Engineer: A loop glutamine of Amphinase-2 sits between two heavy-chain loops of our antibody Fv.

The target is: KPKEDREWEKFKTKHITSQSVADFNCNRTMNDPAYTPDGQCKPINTFIHSTTGPVKEICRRATGRVNKSSTQQFTLTTCKNPIRCKYSQSNTTNFICITCRDNYPVHFVKTGKC

The starting design is: VH: EVQLVQSGAEVKKPGASVKVSCKASGYTFTNNAIHWVRQAPGQGLEWIGGIRAYNGKTFYRRKFQGRVTMTADTSTSTVYMELSSLRSEDTAVYYCARPVVTEIHDKTYWGQGTLVTVSS VL: DVQVTQSPSSLSASVGDRVTITCRSSQSLLDRLGNDFLSWYLHKPGKAPQLLIYEADSLTSGVPDRFSGSGSGTDFTLTISSLQPEDFATYYCQQTLNYPRTFGQGTKVEIK

A model of the two together, with the target as the first chain:
Amino acid sequence: KPKEDREWEKFKTKHITSQSVADFNCNRTMNDPAYTPDGQCKPINTFIHSTTGPVKEICRRATGRVNKSSTQQFTLTTCKNPIRCKYSQSNTTNFICITCRDNYPVHFVKTGKC
Amino acid sequence: EVQLVQSGAEVKKPGASVKVSCKASGYTFTNNAIHWVRQAPGQGLEWIGGIRAYNGKTFYRRKFQGRVTMTADTSTSTVYMELSSLRSEDTAVYYCARPVVTEIHDKTYWGQGTLVTVSS
Amino acid sequence: DVQVTQSPSSLSASVGDRVTITCRSSQSLLDRLGNDFLSWYLHKPGKAPQLLIYEADSLTSGVPDRFSGSGSGTDFTLTISSLQPEDFATYYCQQTLNYPRTFGQGTKVEIK
């Protein structure tokens, strides 16, 4: 409920999607005003095609602010390298490295293990 | 590194126009916007408007509508703000800024400011 | 236009004090993705404004952790847990959900 709860809500919003890989479109998603409220293109973002539970489980036993590797692989879409706000899209299946604040994911570090 | 470099100070008479430039470097100009903010002596910050670099789309605060024109030149990575029909209350420091892009670029980058003085 | 109103307009404080500034928006700043589009700036004469907090509670990198933001929707708070000499300045909130972007009128924090 404090600041930590809001960081997890933002992580979910920014990095977890219920869309299938087949339906996911970087240009549509990354240019949605909610992702770019000033009409500016975020340089990179990775989306995890998952429900929130498996992602949250990565941080289950974390204490403090620490980076953790997932033990399972996730289907991922990375939107990157925009030119005039048009993105390159990369779909992969891999582990993820995230920052936990206690039991909550708060930052996406990279695709792959830490 | 991201830099925004503005044109120098201007002294104008009431009724004239001023055009302030803001040259950007250190990032992909066409992926971003530039906003303009001013501060008159003894006053708070005032948002004037913004421009999306790649297509020139502008948004202006209503009180400036009809007096302000913002343009972007992608070949020189430069934004211009022109304010016409100047009055003494337009005396202010004018800043260009690149708004925050979120967690990767979580800073607003500001030009050094341009003092515009309107006096008879 | 979305109006944002700060309180107080000014305050006097000593080094080490806890300072709280509020910002109230005439419309909700919460978007459909759960982000609150409210920023806090610090401004000193002769310098460009400095972003402290974006999206209501996200601390800008390089800003000391004595600064924190809270709130959602229409009511927001900037807190300085232990005021330092460099924190005497004017603070502004700005809503960044709607055009035109709008600043609060400012809160001047002065040394007592």

Analyst: That is Gln40, which hydrogen-bonds to CDR-H1 and CDR-H3. All structures and effects here are model predictions, untested by experiment. H: and L: mark the antibody's heavy and light chains, target residues have no prefix, and numbering is sequential along each chain.

Engineer: Each trial is compared with the best design so far, the parent sequence. What does L:Arg32→Lys do in CDR-L1?

Analyst: Predicted binding is essentially unchanged. Arginine forms a salt bridge with Asp32, whereas the shorter lysine only grazes Ala34. A new hydrogen bond from H:His35 to the Asp38 backbone may help compensate. Arginine stays.

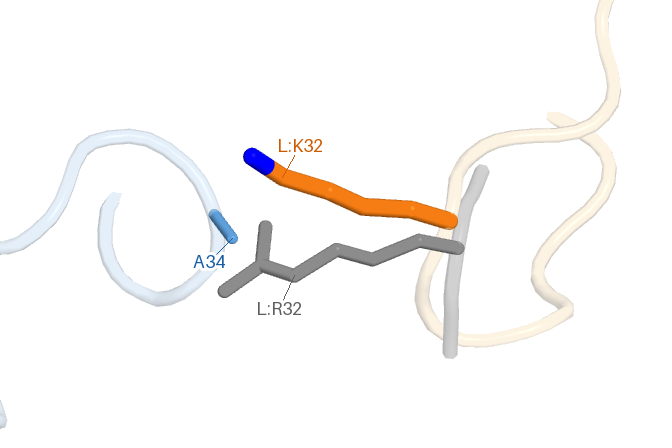
L:Arg32→Lys near Ala34, with the old side chain gray, the new one orange and the target blue. Here and below, any dashes link polar atoms that lie close in one sampled model; the discussion ignores those that don't recur across predictions.

Engineer: And H:Pro99→His, in CDR-H3?

Analyst: Predicted affinity holds about level. Proline rests against Asp38 and Gln40, and its backbone hydrogen-bonds to Gln40. Histidine finds no lasting partner, but the antibody sits differently, so this says little about proline's worth in the original pose. Proline remains.

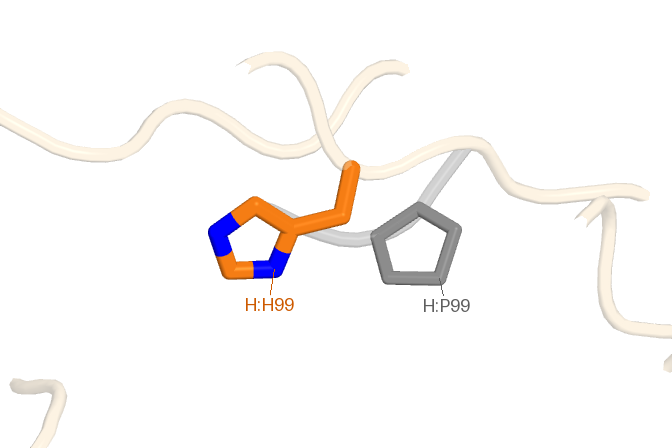
H:Pro99→His, with no target residue close enough to show.

Engineer: What about H:Arg52→Gln in CDR-H2?

Analyst: It is predicted to bind far worse. Arginine lies against Gly39 and hydrogen-bonds to its backbone; with glutamine, no reliable complex emerges. Arginine's reach or charge may be needed here.

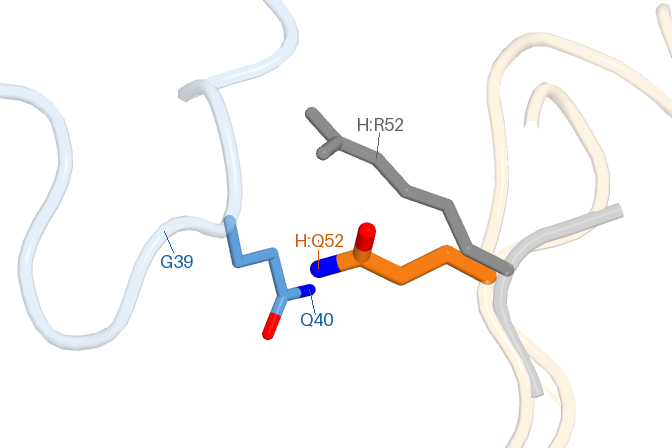
H:Arg52→Gln beside target Gly39 and Gln40.

Engineer: How does H:His105→Phe fare in CDR-H3?

Analyst: Predicted binding is much the same, so histidine stays. Its contact with Pro43 disappears with phenylalanine, but H:Thr102 now meets that proline, perhaps covering the loss.

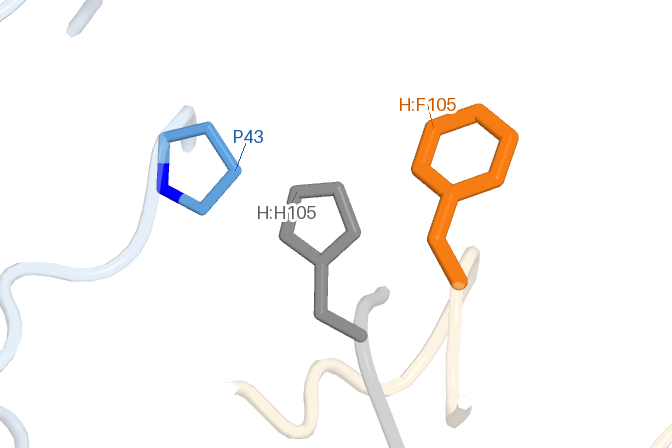
H:His105→Phe near target Pro43.

Engineer: In the same loop, H:Val101→Leu?

Analyst: There is no clear change in predicted affinity. Valine touches Gln40, while the longer leucine reaches Pro37 and Lys42 instead. That looks like an even trade of packing, and the swap is not kept.

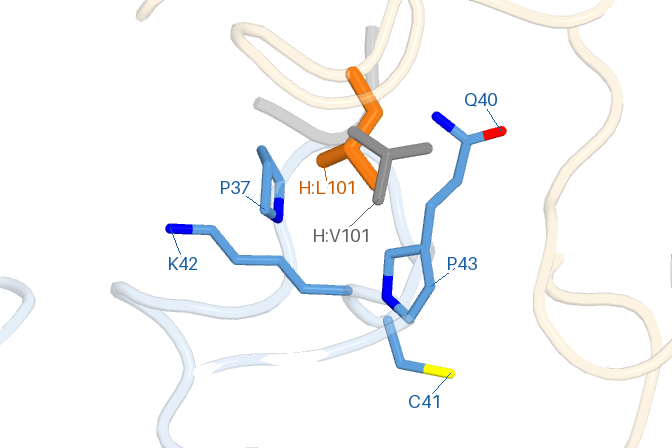
H:Val101→Leu among target Pro37, Gln40, Cys41, Lys42 and Pro43.

Engineer: What happens with H:Ala33→Gly in CDR-H1?

Analyst: Predicted binding is much weaker. Alanine nestles against Gln40 and hydrogen-bonds to it through the backbone, whereas the glycine variant cannot be placed with confidence. Removing the methyl group takes away packing surface and frees the backbone, which may unsettle that bond.

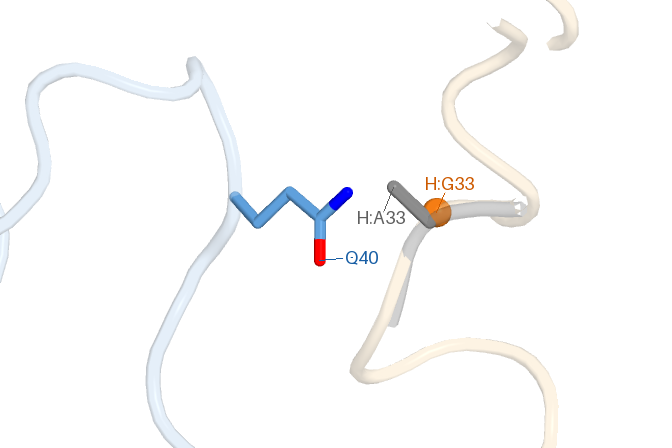
H:Ala33→Gly beside target Gln40.

Engineer: And L:Asp31→Asn in CDR-L1?

Analyst: Predicted binding is stronger, and this becomes the parent sequence. Aspartate only brushes Ala34, but asparagine hydrogen-bonds to its backbone. An amide can donate a hydrogen to a backbone carbonyl, which a carboxylate cannot, and that probably explains the gain.

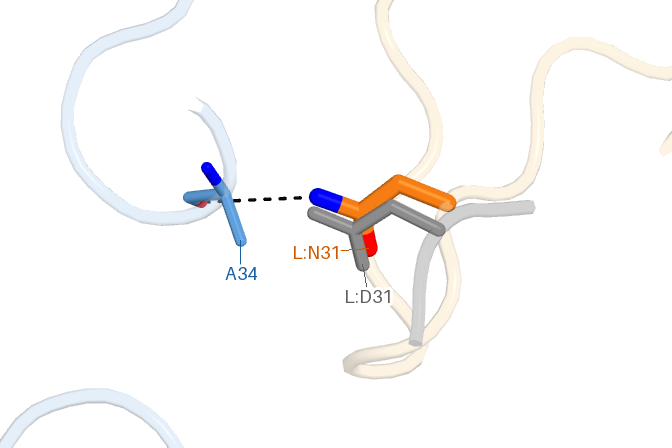
L:Asp31→Asn next to target Ala34.

Engineer: Further along that loop, L:Asp36→Ser?

Analyst: Predicted affinity decreases sharply. Aspartate forms a salt bridge with Arg6 on a target helix, and with serine there is no dependable pose. A small neutral hydroxyl seems unable to replace that charge pair.

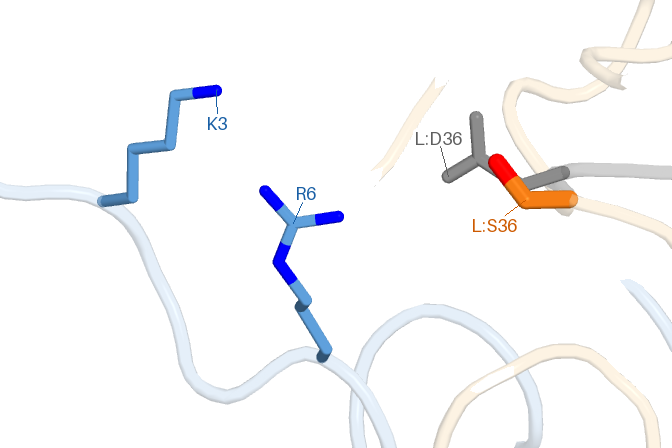
L:Asp36→Ser with target Lys3 and Arg6.

Engineer: What about its neighbor, L:Phe37→Arg?

Analyst: Predicted binding is improved, so the swap joins L:Asn31 in the parent sequence. Both side chains lean on Pro37, and that contact alone doesn't explain it. Elsewhere, H:His35 gains packing and a hydrogen bond to the Asp38 backbone, while some packing on Gln40 and Lys42 goes. The benefit may be an indirect reseating of this target loop.

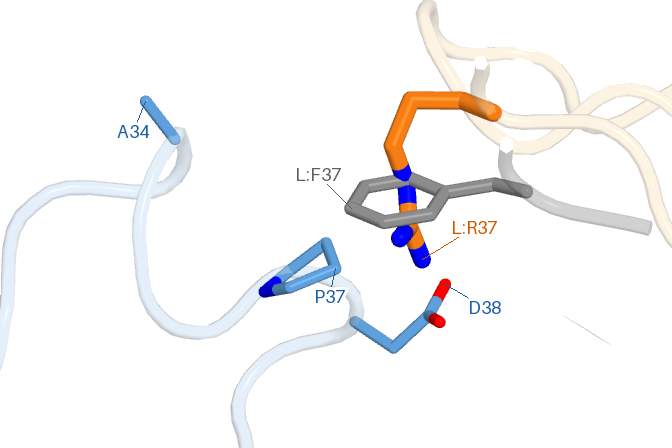
L:Phe37→Arg near target Ala34, Pro37 and Asp38.

Engineer: How does H:Val101→Leu do on this parent sequence?

Analyst: Predicted binding is again about unchanged. Leucine keeps valine's Gln40 contact and adds Lys42 and Pro43, but the hydrogen bond from H:His35 to Asp38 is lost. Gains and losses may cancel, and valine stays.

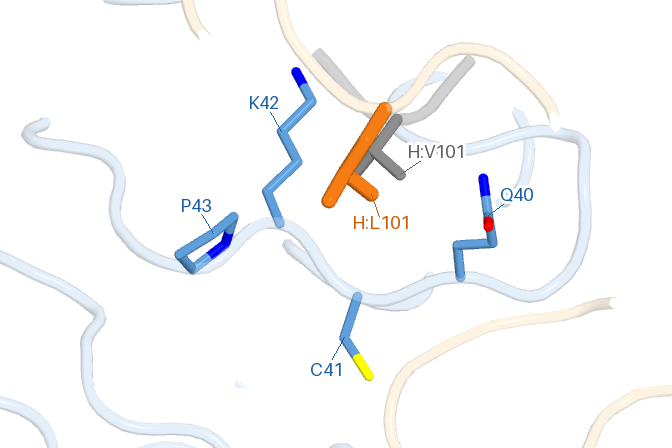
H:Val101→Leu alongside target Gln40, Cys41, Lys42 and Pro43.

Engineer: And L:Ser58→Asn in CDR-L2?

Analyst: That variant is predicted to bind worse. Serine hydrogen-bonds to Lys10, while asparagine holds no stable contact, and the H:Ala33 backbone bond to Gln40 also goes. The compact hydroxyl appears to suit the spacing better than a longer amide.

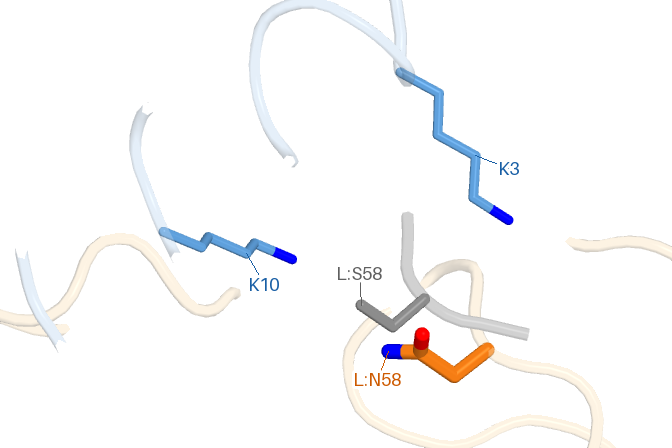
L:Ser58→Asn with target Lys3 and Lys10.

Engineer: What does L:Gly34→Trp do in CDR-L1?

Analyst: Predicted binding is reduced. Glycine has no regular partner, whereas tryptophan lies against Lys1, Arg6 and Glu9 and hydrogen-bonds to Glu9. However, L:Asn31 loses its bond to Ala34, and H:Glu103 its salt bridge to Lys14. The bulky ring seems to win its contacts by displacing more useful ones.

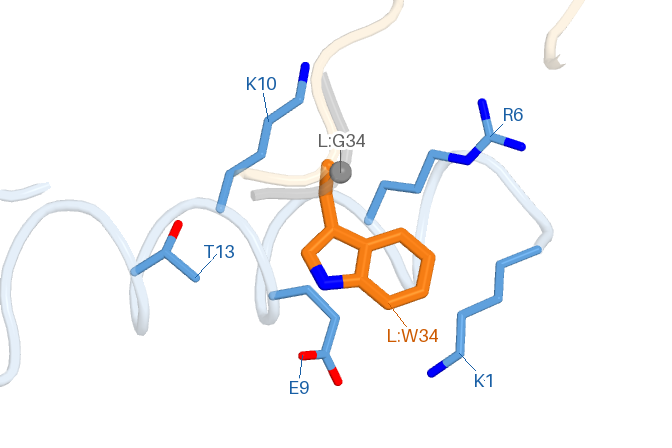
L:Gly34→Trp among target Lys1, Arg6, Glu9, Lys10 and Thr13.

Engineer: How about H:Asn32→Leu in CDR-H1?

Analyst: Predicted affinity decreases. Asparagine sits against Gln40, which leucine hardly reaches, and the H:Pro99 backbone loses its bond to that glutamine. A hydrophobic side chain probably fits poorly in this polar cluster.

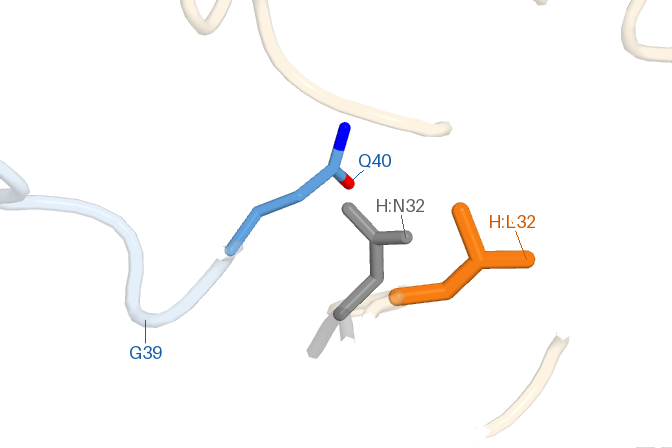
H:Asn32→Leu beside target Gly39 and Gln40.

Engineer: Back in CDR-L1, L:Asp36→Glu?

Analyst: Predicted binding is weaker. The charge is preserved, yet the salt bridge with Arg6 dwindles to a glancing touch. Together with the larger loss for serine, this suggests that both the negative charge and aspartate's shorter length matter.

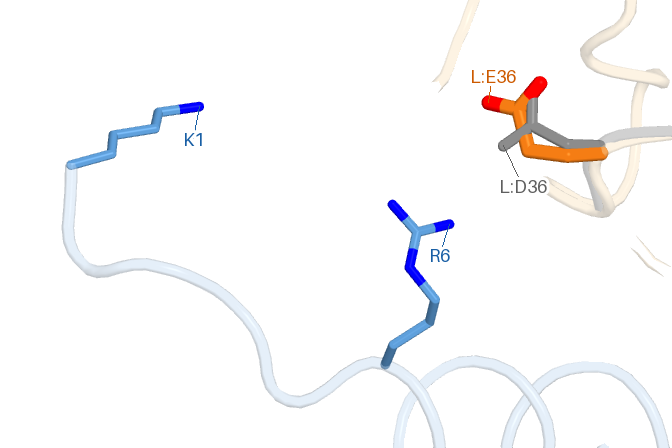
L:Asp36→Glu with target Lys1 and Arg6.

Engineer: And H:Thr102→Asp in CDR-H3?

Analyst: Predicted affinity increases slightly, and the swap enters the parent sequence. Both residues rest against Lys42, and H:Val101 now does too. A negative charge near that lysine may help, although no new salt bridge appears.

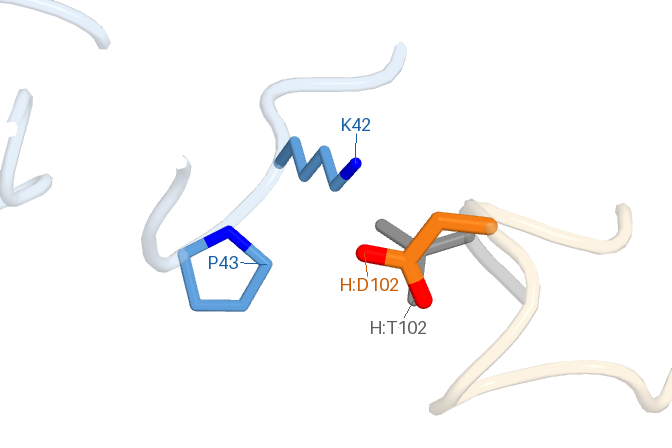
H:Thr102→Asp near target Lys42 and Pro43.

Engineer: What about H:Arg98→Glu, at the base of that loop?

Analyst: Predicted binding is greatly reduced. Arginine only skims Gln40, and glutamate has no persistent contact, so the direct change is small. But H:Asn31 loses its hydrogen bonds to the backbones of Cys41 and Cys85, and H:Glu103 picks up Ile44 and Thr46. Reversing the charge may disturb how the heavy-chain loops are held.

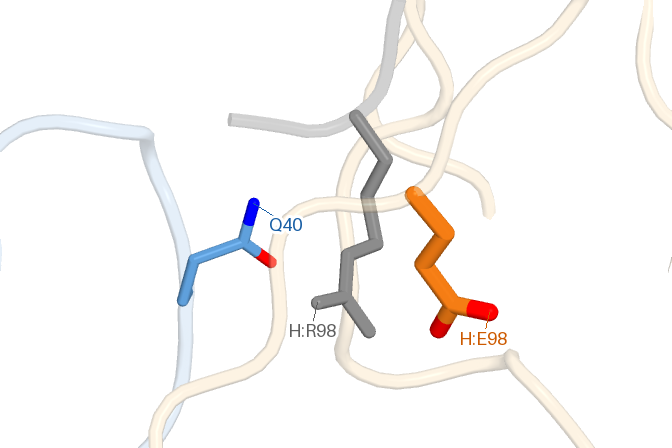
H:Arg98→Glu near target Gln40.

Engineer: And L:Gly34→Ala in CDR-L1?

Analyst: It is predicted to bind about equally well, so glycine stays. Neither residue engages the target steadily, and L:Asp57 loses its salt bridge with Arg6 at no evident cost. The position apparently accommodates a methyl group more easily than tryptophan's ring.

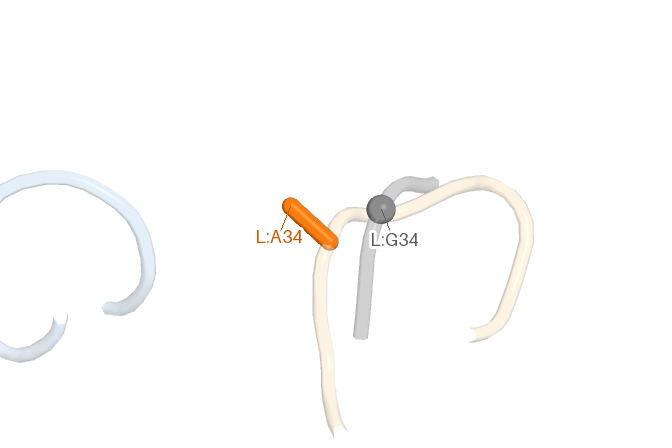
L:Gly34→Ala, with no target residue near enough to draw.

Engineer: Which design comes out best overall?

Analyst: The one carrying L:Asp31→Asn/L:Phe37→Arg/H:Thr102→Asp. It is predicted to bind far better than the start, with moderate confidence in the modelled interface.

Its sequence is: VH: EVQLVQSGAEVKKPGASVKVSCKASGYTFTNNAIHWVRQAPGQGLEWIGGIRAYNGKTFYRRKFQGRVTMTADTSTSTVYMELSSLRSEDTAVYYCARPVVDEIHDKTYWGQGTLVTVSS VL: DVQVTQSPSSLSASVGDRVTITCRSSQSLLNRLGNDRLSWYLHKPGKAPQLLIYEADSLTSGVPDRFSGSGSGTDFTLTISSLQPEDFATYYCQQTLNYPRTFGQGTKVEIK

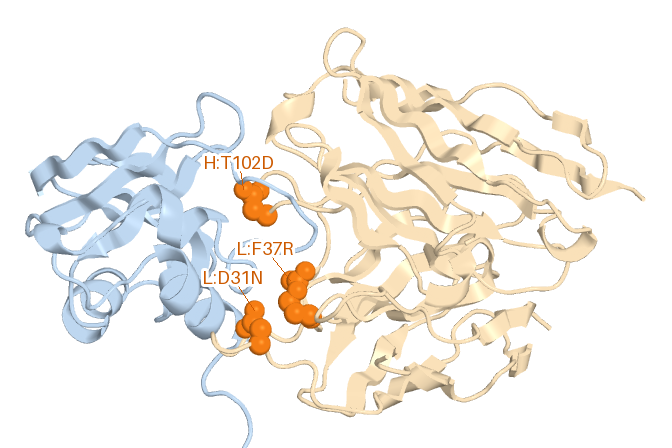
The final complex, with the target pale blue, the antibody pale orange and the changed side chains as orange spheres.

Engineer: So what does this target want from a binder?

Analyst: The predictions favor a close polar fit around the Gln40 loop. The backbones of H:Ala33 and H:Pro99 bond to Gln40, with alanine preferred over glycine at H:33 and asparagine over leucine at H:32. H:Asn31 holds the backbones of Cys41, Arg84 and Cys85, while H:His35 and L:Arg101 engage Asp38. Nearby, they favor an amide at L:31 for the Ala34 backbone and arginine at L:37 against Pro37.

They also favor acidic or small polar partners for the target's basic residues: aspartate specifically at L:36 for Arg6, serine at L:58 for Lys10 and, modestly, aspartate at H:102 beside Lys42. H:Glu103 pairs with Lys14 and Lys42, though no trial varies it.

They argue against replacing H:Arg52 with glutamine, reversing the charge of H:Arg98 or putting a large ring at L:34. Extra contact alone, as at H:101, brings no predicted gain, so a new side chain should suit its partner while leaving the surrounding hydrogen bonds in place.